# Reading the interface of a minibinder against HPr

A loop histidine is the landmark of this site: in HPr family phosphocarrier proteins, it carries the phosphoryl group. The target here is an HPr from Propionibacteriaceae, and the binder is a 94-residue miniprotein.

Target sequence: MMSRTVVVADPQGVHAMLVHELCQTADEYSSSVWILTQGNRSSLARAVELLALGIRSGTPVKVVADGIDEAEALAAVCALLEFAP

Starting binder: SEEEDESLFKIAYSPYGGGRYIEFLVEVSEETEEKLGVSLDDIFEIAKEVGRERGISVDRHKNVFYIVARSFEAFREFLREVARRARRLRRRRQ

In silico complex, binder last:
């Protein structure tokens, strides 16, 4: 199990297009991936719940990955969150 | 008034296209499949067909549909029609 805290860089926050990319990217790995922020938790397997969190630009989020490829999954997901398009 | 077809789905949304559109995420759960009596794949095929007829973009990743519509009203009418066709398909198979 590995985790990393990143700041959401996208000016529109974690909006529907970004949720789609996050979930597709996480699905490329066998690890489970989820996000913790402001006392809430959402799996990247649950796109509707993730979008419903309303995560805004500049929000620190903790990304957690757990599985055989957790390092790669964590890096890929964190890159999507911390680098603006 | 009948039951809201929206209650068959878990839904979230955000602005799209500079705010000219709305993107809706629609989760189609096992409960949704049971209530409609058709599979996720059947529901997706119906959603694509209705979307083509109404100028509504429909994509899917696993059990979540990504739908782009011009308004909440257009989205509600879209979902109502998808549910109606799904129920009709179920009846034809019985």
């Amino acid at each position: 199990m590995m985790s990393r805290t990143v700041v959401v860089a996208d000016p529109q926050g974690v909006h529907a297009m970004l949720v789609h990319e996050l979930c597709q990217t996480a699905d490329e790995y066998s690890s489970s991936v989820w996000i913790l922020t402001q006392g809430n938790r959402s799996s990247l397997a649950r796109a509707v719940e993730l979008l419903a969190l309303g995560i805004r630009s500049g929000t620190p989020v903790k990304v957690v990955a757990d599985g055989i490829d957790e390092a790669e999954a964590l890096a890929a997901v964190c890159a999507l969150l911390e680098f603006a398009p | 008034s009948e039951e809201e077809d929206e209650s068959l789905f878990k839904i979230a949304y955000s602005p799209y296209g500079g705010g000219r559109y709305i993107e809706f995420l629609v989760e189609v759960s096992e409960e949704t499949e049971e209530k409609l009596g058709v599979s996720l794949d059947d529901i997706f095929e119906i959603a694509k067909e209705v979307g083509r007829e109404r100028g509504i973009s429909v994509d899917r990743h696993k059990n979540v549909f990504y739908i782009v519509a011009r308004s909440f009203e257009a989205f509600r009418e879209f979902l109502r029609e998808v549910a109606r066709r799904a129920r009709r398909l179920r009846r034809r198979r019985q």

All structures and binding changes below are computed predictions, not experimental observations.

Beside that histidine, H15, the target's helices present nonpolar A16, M17, V19, A47, V48, L51 and A52, bordered by H20, D27 and R46. The binder faces them with a four-stranded sheet. Each variant is made from the baseline, meaning the best design so far, and compared with it.

## 1. Positions 23 and 27

Our model estimates that E to R at position 23, with E to Y at position 27, greatly diminishes binding. In the baseline, binder E23 rests against target A16, and E27 forms a salt bridge with target R46. The variant has no reliable placement. Both acids disappear together, so either loss could matter.

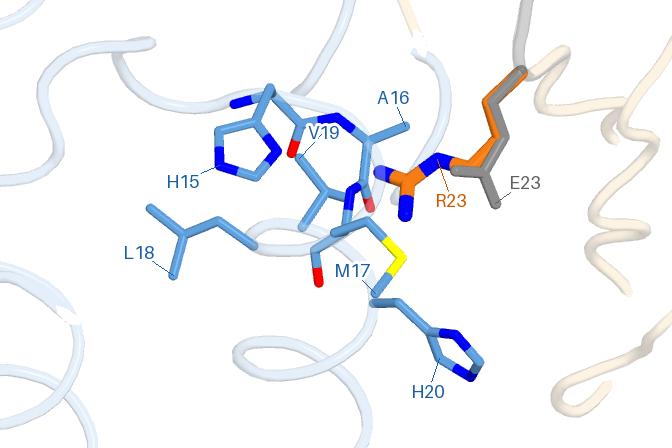
E to R at position 23, overlaid on the earlier pose near target H15 and A16, with the old side chain gray, the new one orange and target residues blue. Here and below, any dashes link polar atoms that lie close in one sampled model; the description keeps to bonds found in a majority of the models.

## 2. Positions 10 and 27

After K to E at position 10 and E to K at position 27, the predicted interface is much less stable. Binder K10 pairs with target E49, though it also sits near R46, the partner of binder E27. The swap plausibly turns both salt bridges into repulsions, but the model settles on no pose to confirm this.

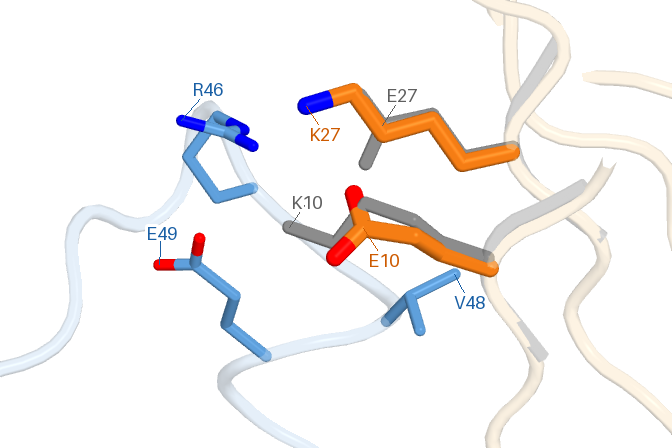
K to E at position 10 and E to K at position 27, overlaid on the earlier pose beside target R46 and E49.

## 3. Positions 14 and 33

The binder receives S to P at position 14 and E to L at position 33, and predicted binding declines sharply. Binder S14, on the first strand, hydrogen-bonds to the backbone of target A16, while helical E33 has no lasting target contact. The variant's docking is uncertain. Proline cannot donate a hydrogen bond and fits strands poorly, making it the likelier, though unproven, cause.

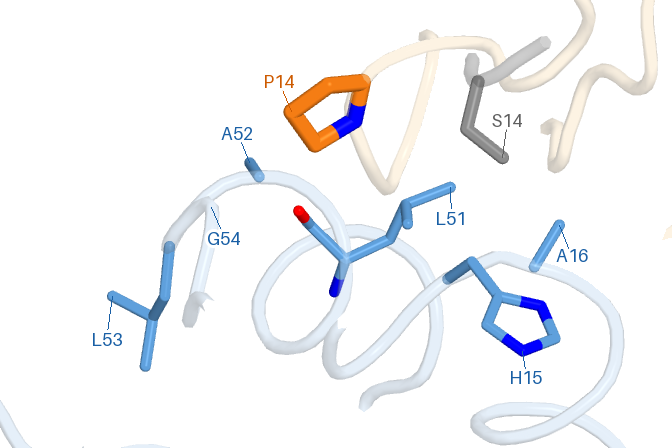
S to P at position 14, overlaid on the earlier pose near target H15 and A16.

## 4. Position 25

Introduced alone, L to M at position 25 severely compromises predicted affinity. Binder L25, on the second strand, nestles among target A16, A47, V48 and L51. Methionine is also hydrophobic, yet yields no dependable complex. I infer that this patch suits leucine's branched shape better than a longer, more flexible chain.

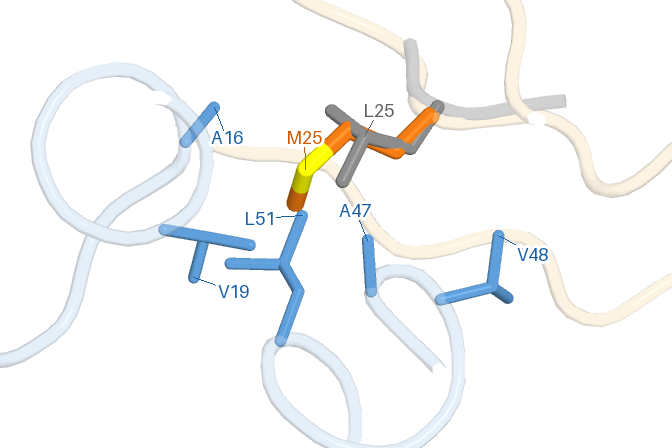
L to M at position 25, overlaid on the earlier pose among target A16, A47, V48 and L51.

## 5. Position 16

The model estimates that Y to L at position 16 weakens binding. Binder Y16 lies in a loop against target M17, and with leucine the binding mode becomes unclear. Leucine may suit either that contact or the loop's shape less well.

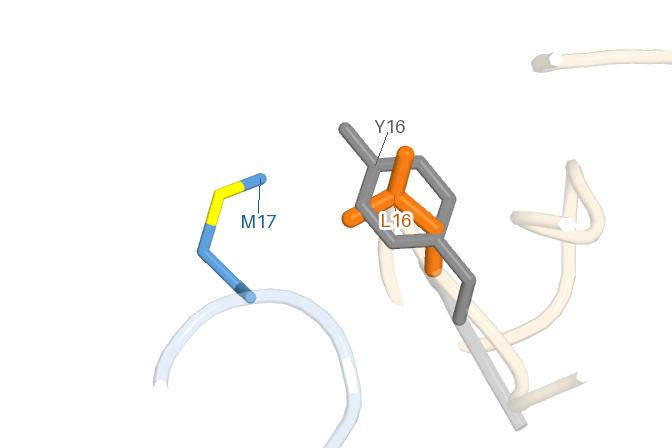
Y to L at position 16, beside target M17.

## 6. Position 12

With A to G at position 12, the modelled interface is far less stable. Binder A12 tucks its methyl against target V48, L51 and A52, whereas the glycine variant cannot be placed with confidence. Removing that methyl probably leaves a gap and may also loosen the first strand.

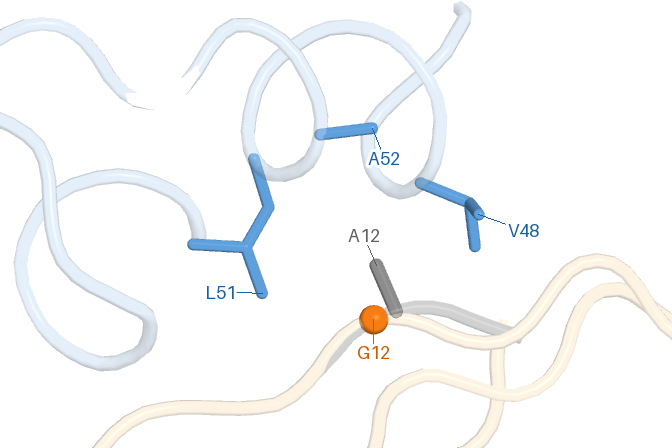
A to G at position 12, overlaid on the earlier pose against target V48, L51 and A52.

## 7. Positions 25 and 27

Here the substitutions are L to V at position 25 and E to D at position 27, and expected binding falls steeply. No convincing pose emerges. Each keeps its chemistry but loses a carbon, so valine may fall short of the target's nonpolar patch, aspartate may fall short of R46, or both.

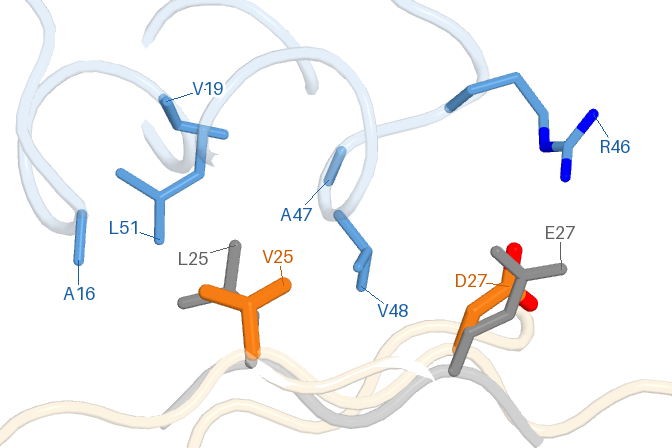
L to V at position 25 and E to D at position 27, overlaid on the earlier pose near target A47, L51 and R46.

## 8. Positions 11 and 62

Together, I to V at position 11 and K to E at position 62 lower predicted affinity. Binder I11 only grazes target V48, while loop residue K62 forms a salt bridge with target D27. The new arrangement is unresolved. Setting acid against acid is the obvious suspect, although valine could contribute.

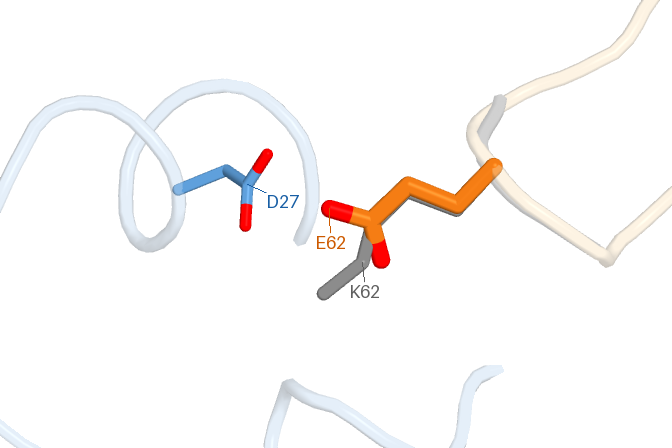
K to E at position 62, overlaid on the earlier pose opposite target D27.

## 9. Positions 10, 11, 62 and 66

We estimate that K to M at position 10, I to L at position 11, K to Q at position 62 and Y to R at position 66 greatly reduce binding. The binder loses the charges that pair with target E49 and D27, plus the ring lying against target H20. With so many changes and no trustworthy pose, the blame cannot be divided.

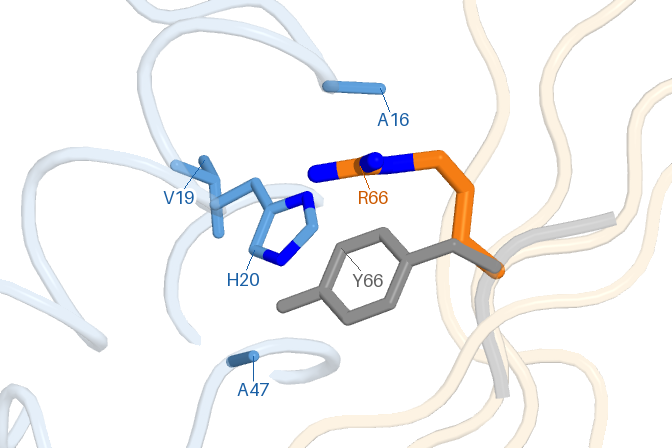
Y to R at position 66, overlaid on the earlier pose near target H20.

## 10. Positions 13 and 26

Following Y to H at position 13 and V to A at position 26, the computed interface is more stable. Binder H13 brushes target L51 just as tyrosine does. A26 gives up valine's faint touch on target V48, and binder A12 loses contact with target A52. These contacts do not explain the gain. Both substitutions enter the baseline.

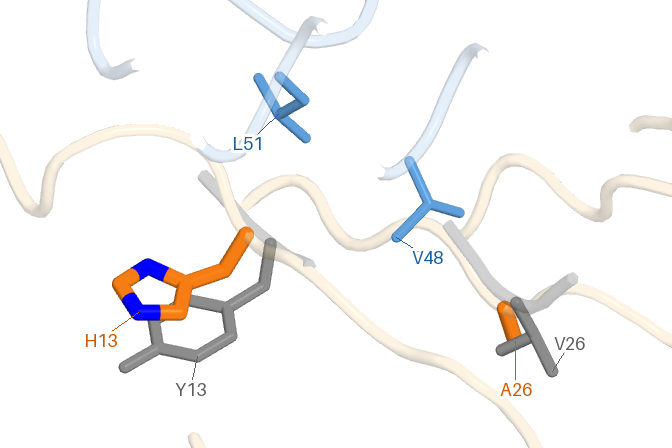
Y to H at position 13 and V to A at position 26, near target V48 and L51.

## 11. Positions 10 and 66

The binder takes K to Q at position 10 and Y to F at position 66, and predicted binding declines. Q10 loses the salt bridge to target E49 and merely skims V48, while F66 still lies against target H20. Elsewhere, binder Y16 gains contact with target M17 and K62 stops packing against D27. The lost charge pair may matter, but so may the missing hydroxyl.

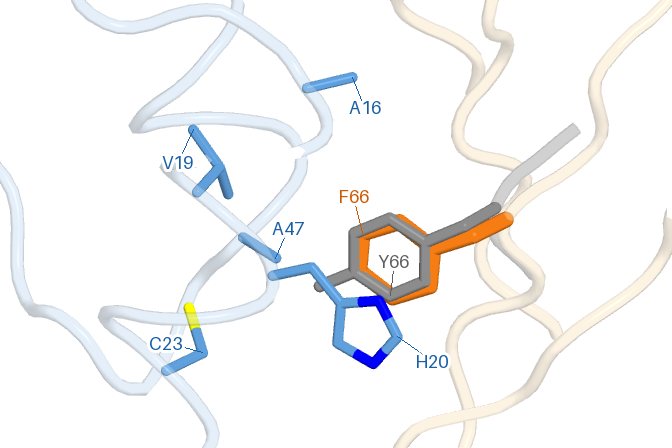
Y to F at position 66, beside target V19 and H20.

## 12. Positions 25, 27, 64 and 66

Combining L to F at position 25, E to K at position 27, V to L at position 64 and Y to T at position 66 leaves expected affinity badly compromised. The model finds no firm orientation. Binder L25 and V64 both touch target A47, so enlarging them could crowd it, while threonine removes the ring against H20. Binder E27 only grazes target V48 in this baseline, so a broken salt bridge cannot be assumed.

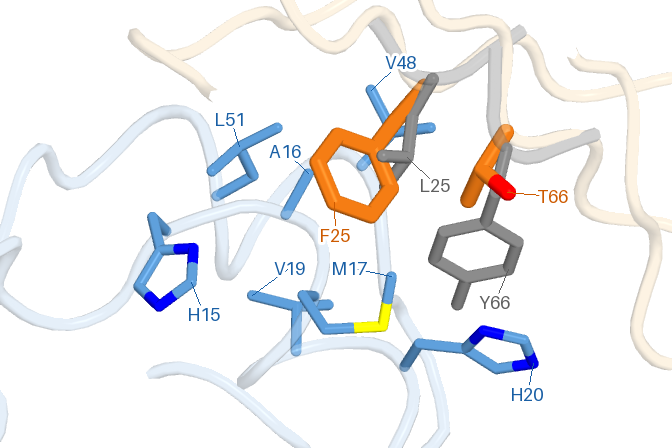
L to F at position 25 and Y to T at position 66, overlaid on the earlier pose near target A16, H20 and L51.

## 13. Positions 25 and 62

Our model estimates that L to F at position 25, with K to Y at position 62, strongly diminishes binding. Again the docking is ambiguous. Phenylalanine may be too bulky for leucine's place among target A16, A47, V48 and L51, but tyrosine also removes the salt bridge to target D27.

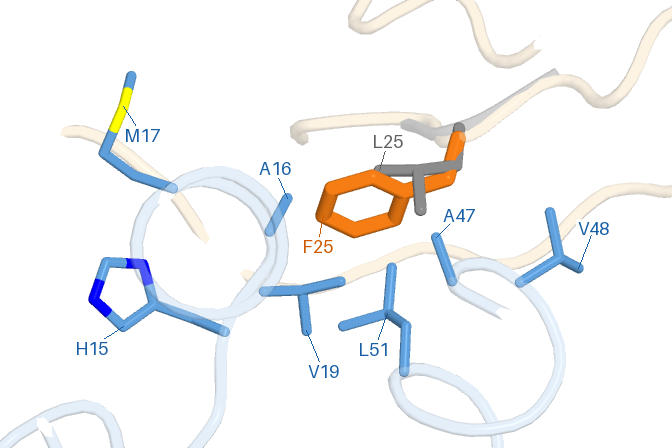
L to F at position 25, overlaid on the earlier pose among target A16, A47, V48 and L51.

## 14. Position 43

After I to V at position 43, the interface is predicted to be more stable. This position is in the binder's third helix, and neither side chain holds a contact with the target. Any benefit is presumably indirect, perhaps through the binder's own packing. V43 is carried forward.

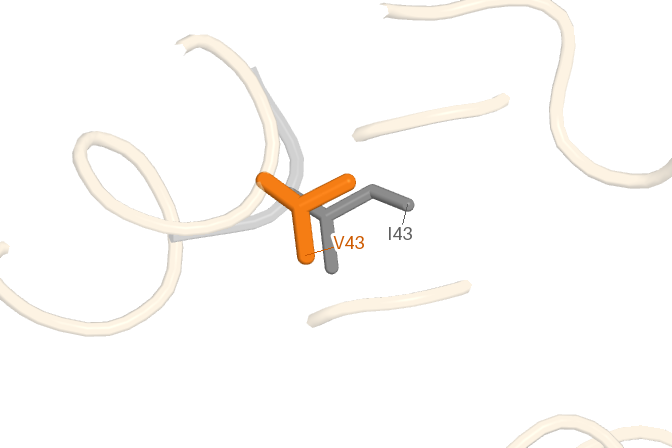
I to V at position 43, with no target residue close enough to draw.

## 15. Positions 61 and 66

The changes are H to F at position 61 and Y to F at position 66, and computed binding drops substantially. Binder F61 keeps histidine's contacts with target C23, Q24 and D27 but cannot make its hydrogen bond to D27. F66 retains target A16 and H20 while trading M17 for V19.

Elsewhere, binder E23 gains a hydrogen bond to the A16 backbone, K10 moves away from R46, and packing is lost between binder P15 and target H15 and between K62 and D27. The polar groups on these rings seem useful, though their effects are not separated.

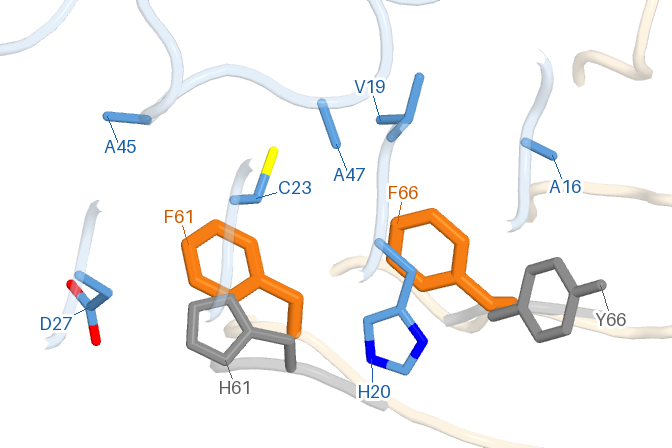
H to F at position 61 and Y to F at position 66, near target H20, C23 and D27.

## 16. Positions 10 and 62

Introduced together, K to Q at position 10 and K to Y at position 62 reduce modelled affinity. Q10 avoids the like charge of target R46, but loses the E49 salt bridge and most contact with V48. Y62 still touches target D27, with a hydrogen bond replacing the salt bridge, and binder H61 loses its own bond to D27. Neutral polar groups appear to be poor replacements for this pair of lysines.

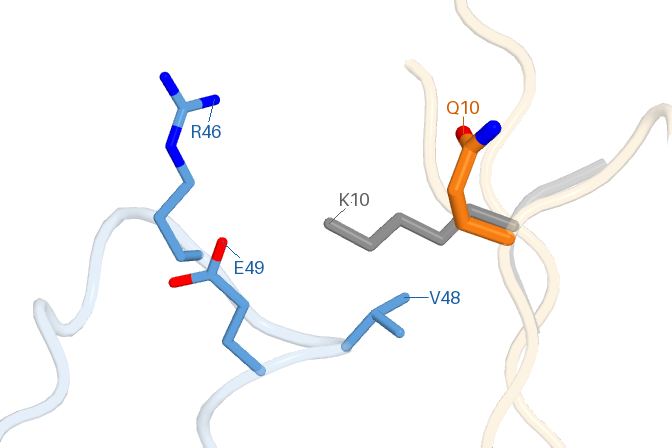
K to Q at position 10, near target R46, V48 and E49.

## 17. Positions 17 and 41

The model estimates that G to E at position 17 and D to E at position 41 boost binding. Neither the binder's loop position 17 nor its helical position 41 engages the target steadily, before or after, and binder P15 loses contact with target H15. The contacts leave this improvement unexplained. Both substitutions join the baseline.

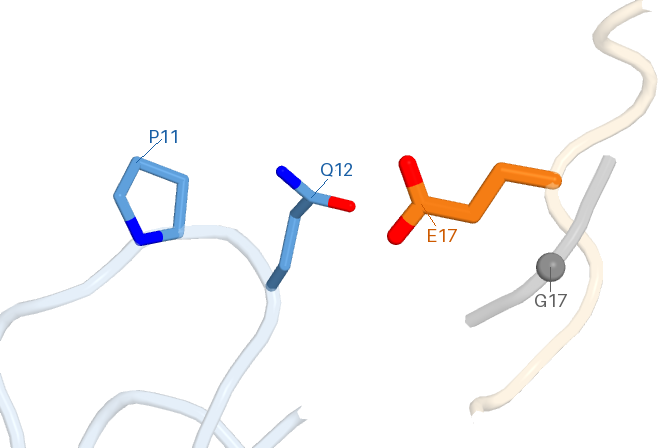
G to E at position 17, with the old binder overlaid on the new pose near target P11 and Q12.

## 18. Positions 5, 16, 34 and 54

With D to N at position 5, Y to G at position 16, E to R at position 34 and R to L at position 54, the predicted interface is more stable. The three helical positions make no steady target contact. Binder Y16 has none in this baseline either, and G16 lightly touches target Q12.

Binder P15 gains a backbone hydrogen bond to Q12, A12 gains contact with V48, and L25 trades V48 for V19. Glycine may let the loop adopt a shape that tyrosine and leucine disfavor, but no substitution can take sole credit. All four are kept.

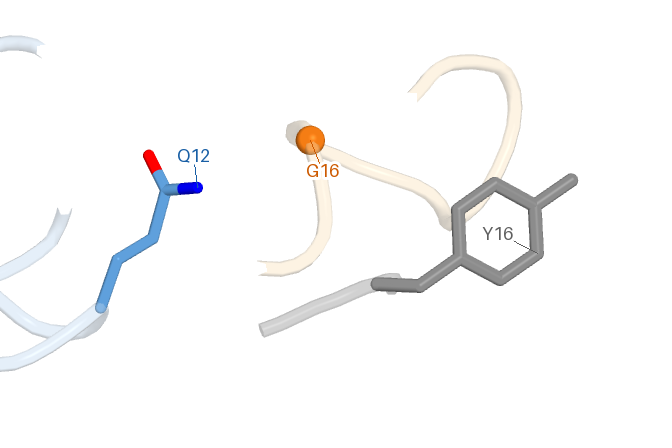
Y to G at position 16, with the old binder overlaid on the new pose near target Q12.

## What this target wants from a binder

Variant 18 is the best overall, with a confidently modelled interface and predicted binding far better than the start. It combines the substitutions of variants 10, 14, 17 and 18.

Final binder: SEEENESLFKIAHSPGEGGRYIEFLAEVSEETERKLGVSLEDVFEIAKEVGRELGISVDRHKNVFYIVARSFEAFREFLREVARRARRLRRRRQ

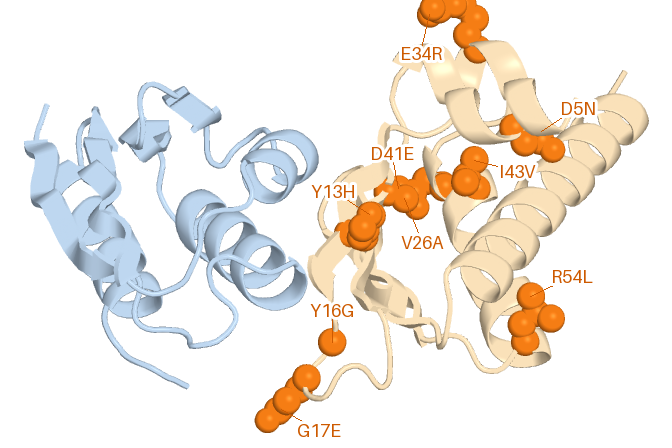
The final complex, with the target pale blue, the binder pale orange and side chains that differ from the start as orange spheres.

The predictions favor a closely fitted nonpolar center: binder A12 against target V48, L51 and A52, L25 against A16, V19, A47 and L51, and V64 against A47. Alanine at 12 and leucine at 25 have the clearest support, since single substitutions at each cause large predicted losses.

Around that center, they favor polar partners. Binder S14 hydrogen-bonds to the target's A16 backbone, E23 to H15, D59 to H20 and the P15 backbone to Q12. H61 and positively charged K62 share target D27, while Y66 covers A16, M17 and H20. K10 remains against V48, though the final model shows neither its salt bridge nor that of E27. The evidence for these surrounding residues comes from modelled contacts and combined substitutions, so it is less decisive.

The predictions argue against removing the methyl at 12, reshaping 25, putting proline at 14, or stripping charges and hydrogen-bonding groups from the rim. They favor preserving the main contacts and exploring the peripheral strand, loop and helix positions, where all the retained substitutions lie.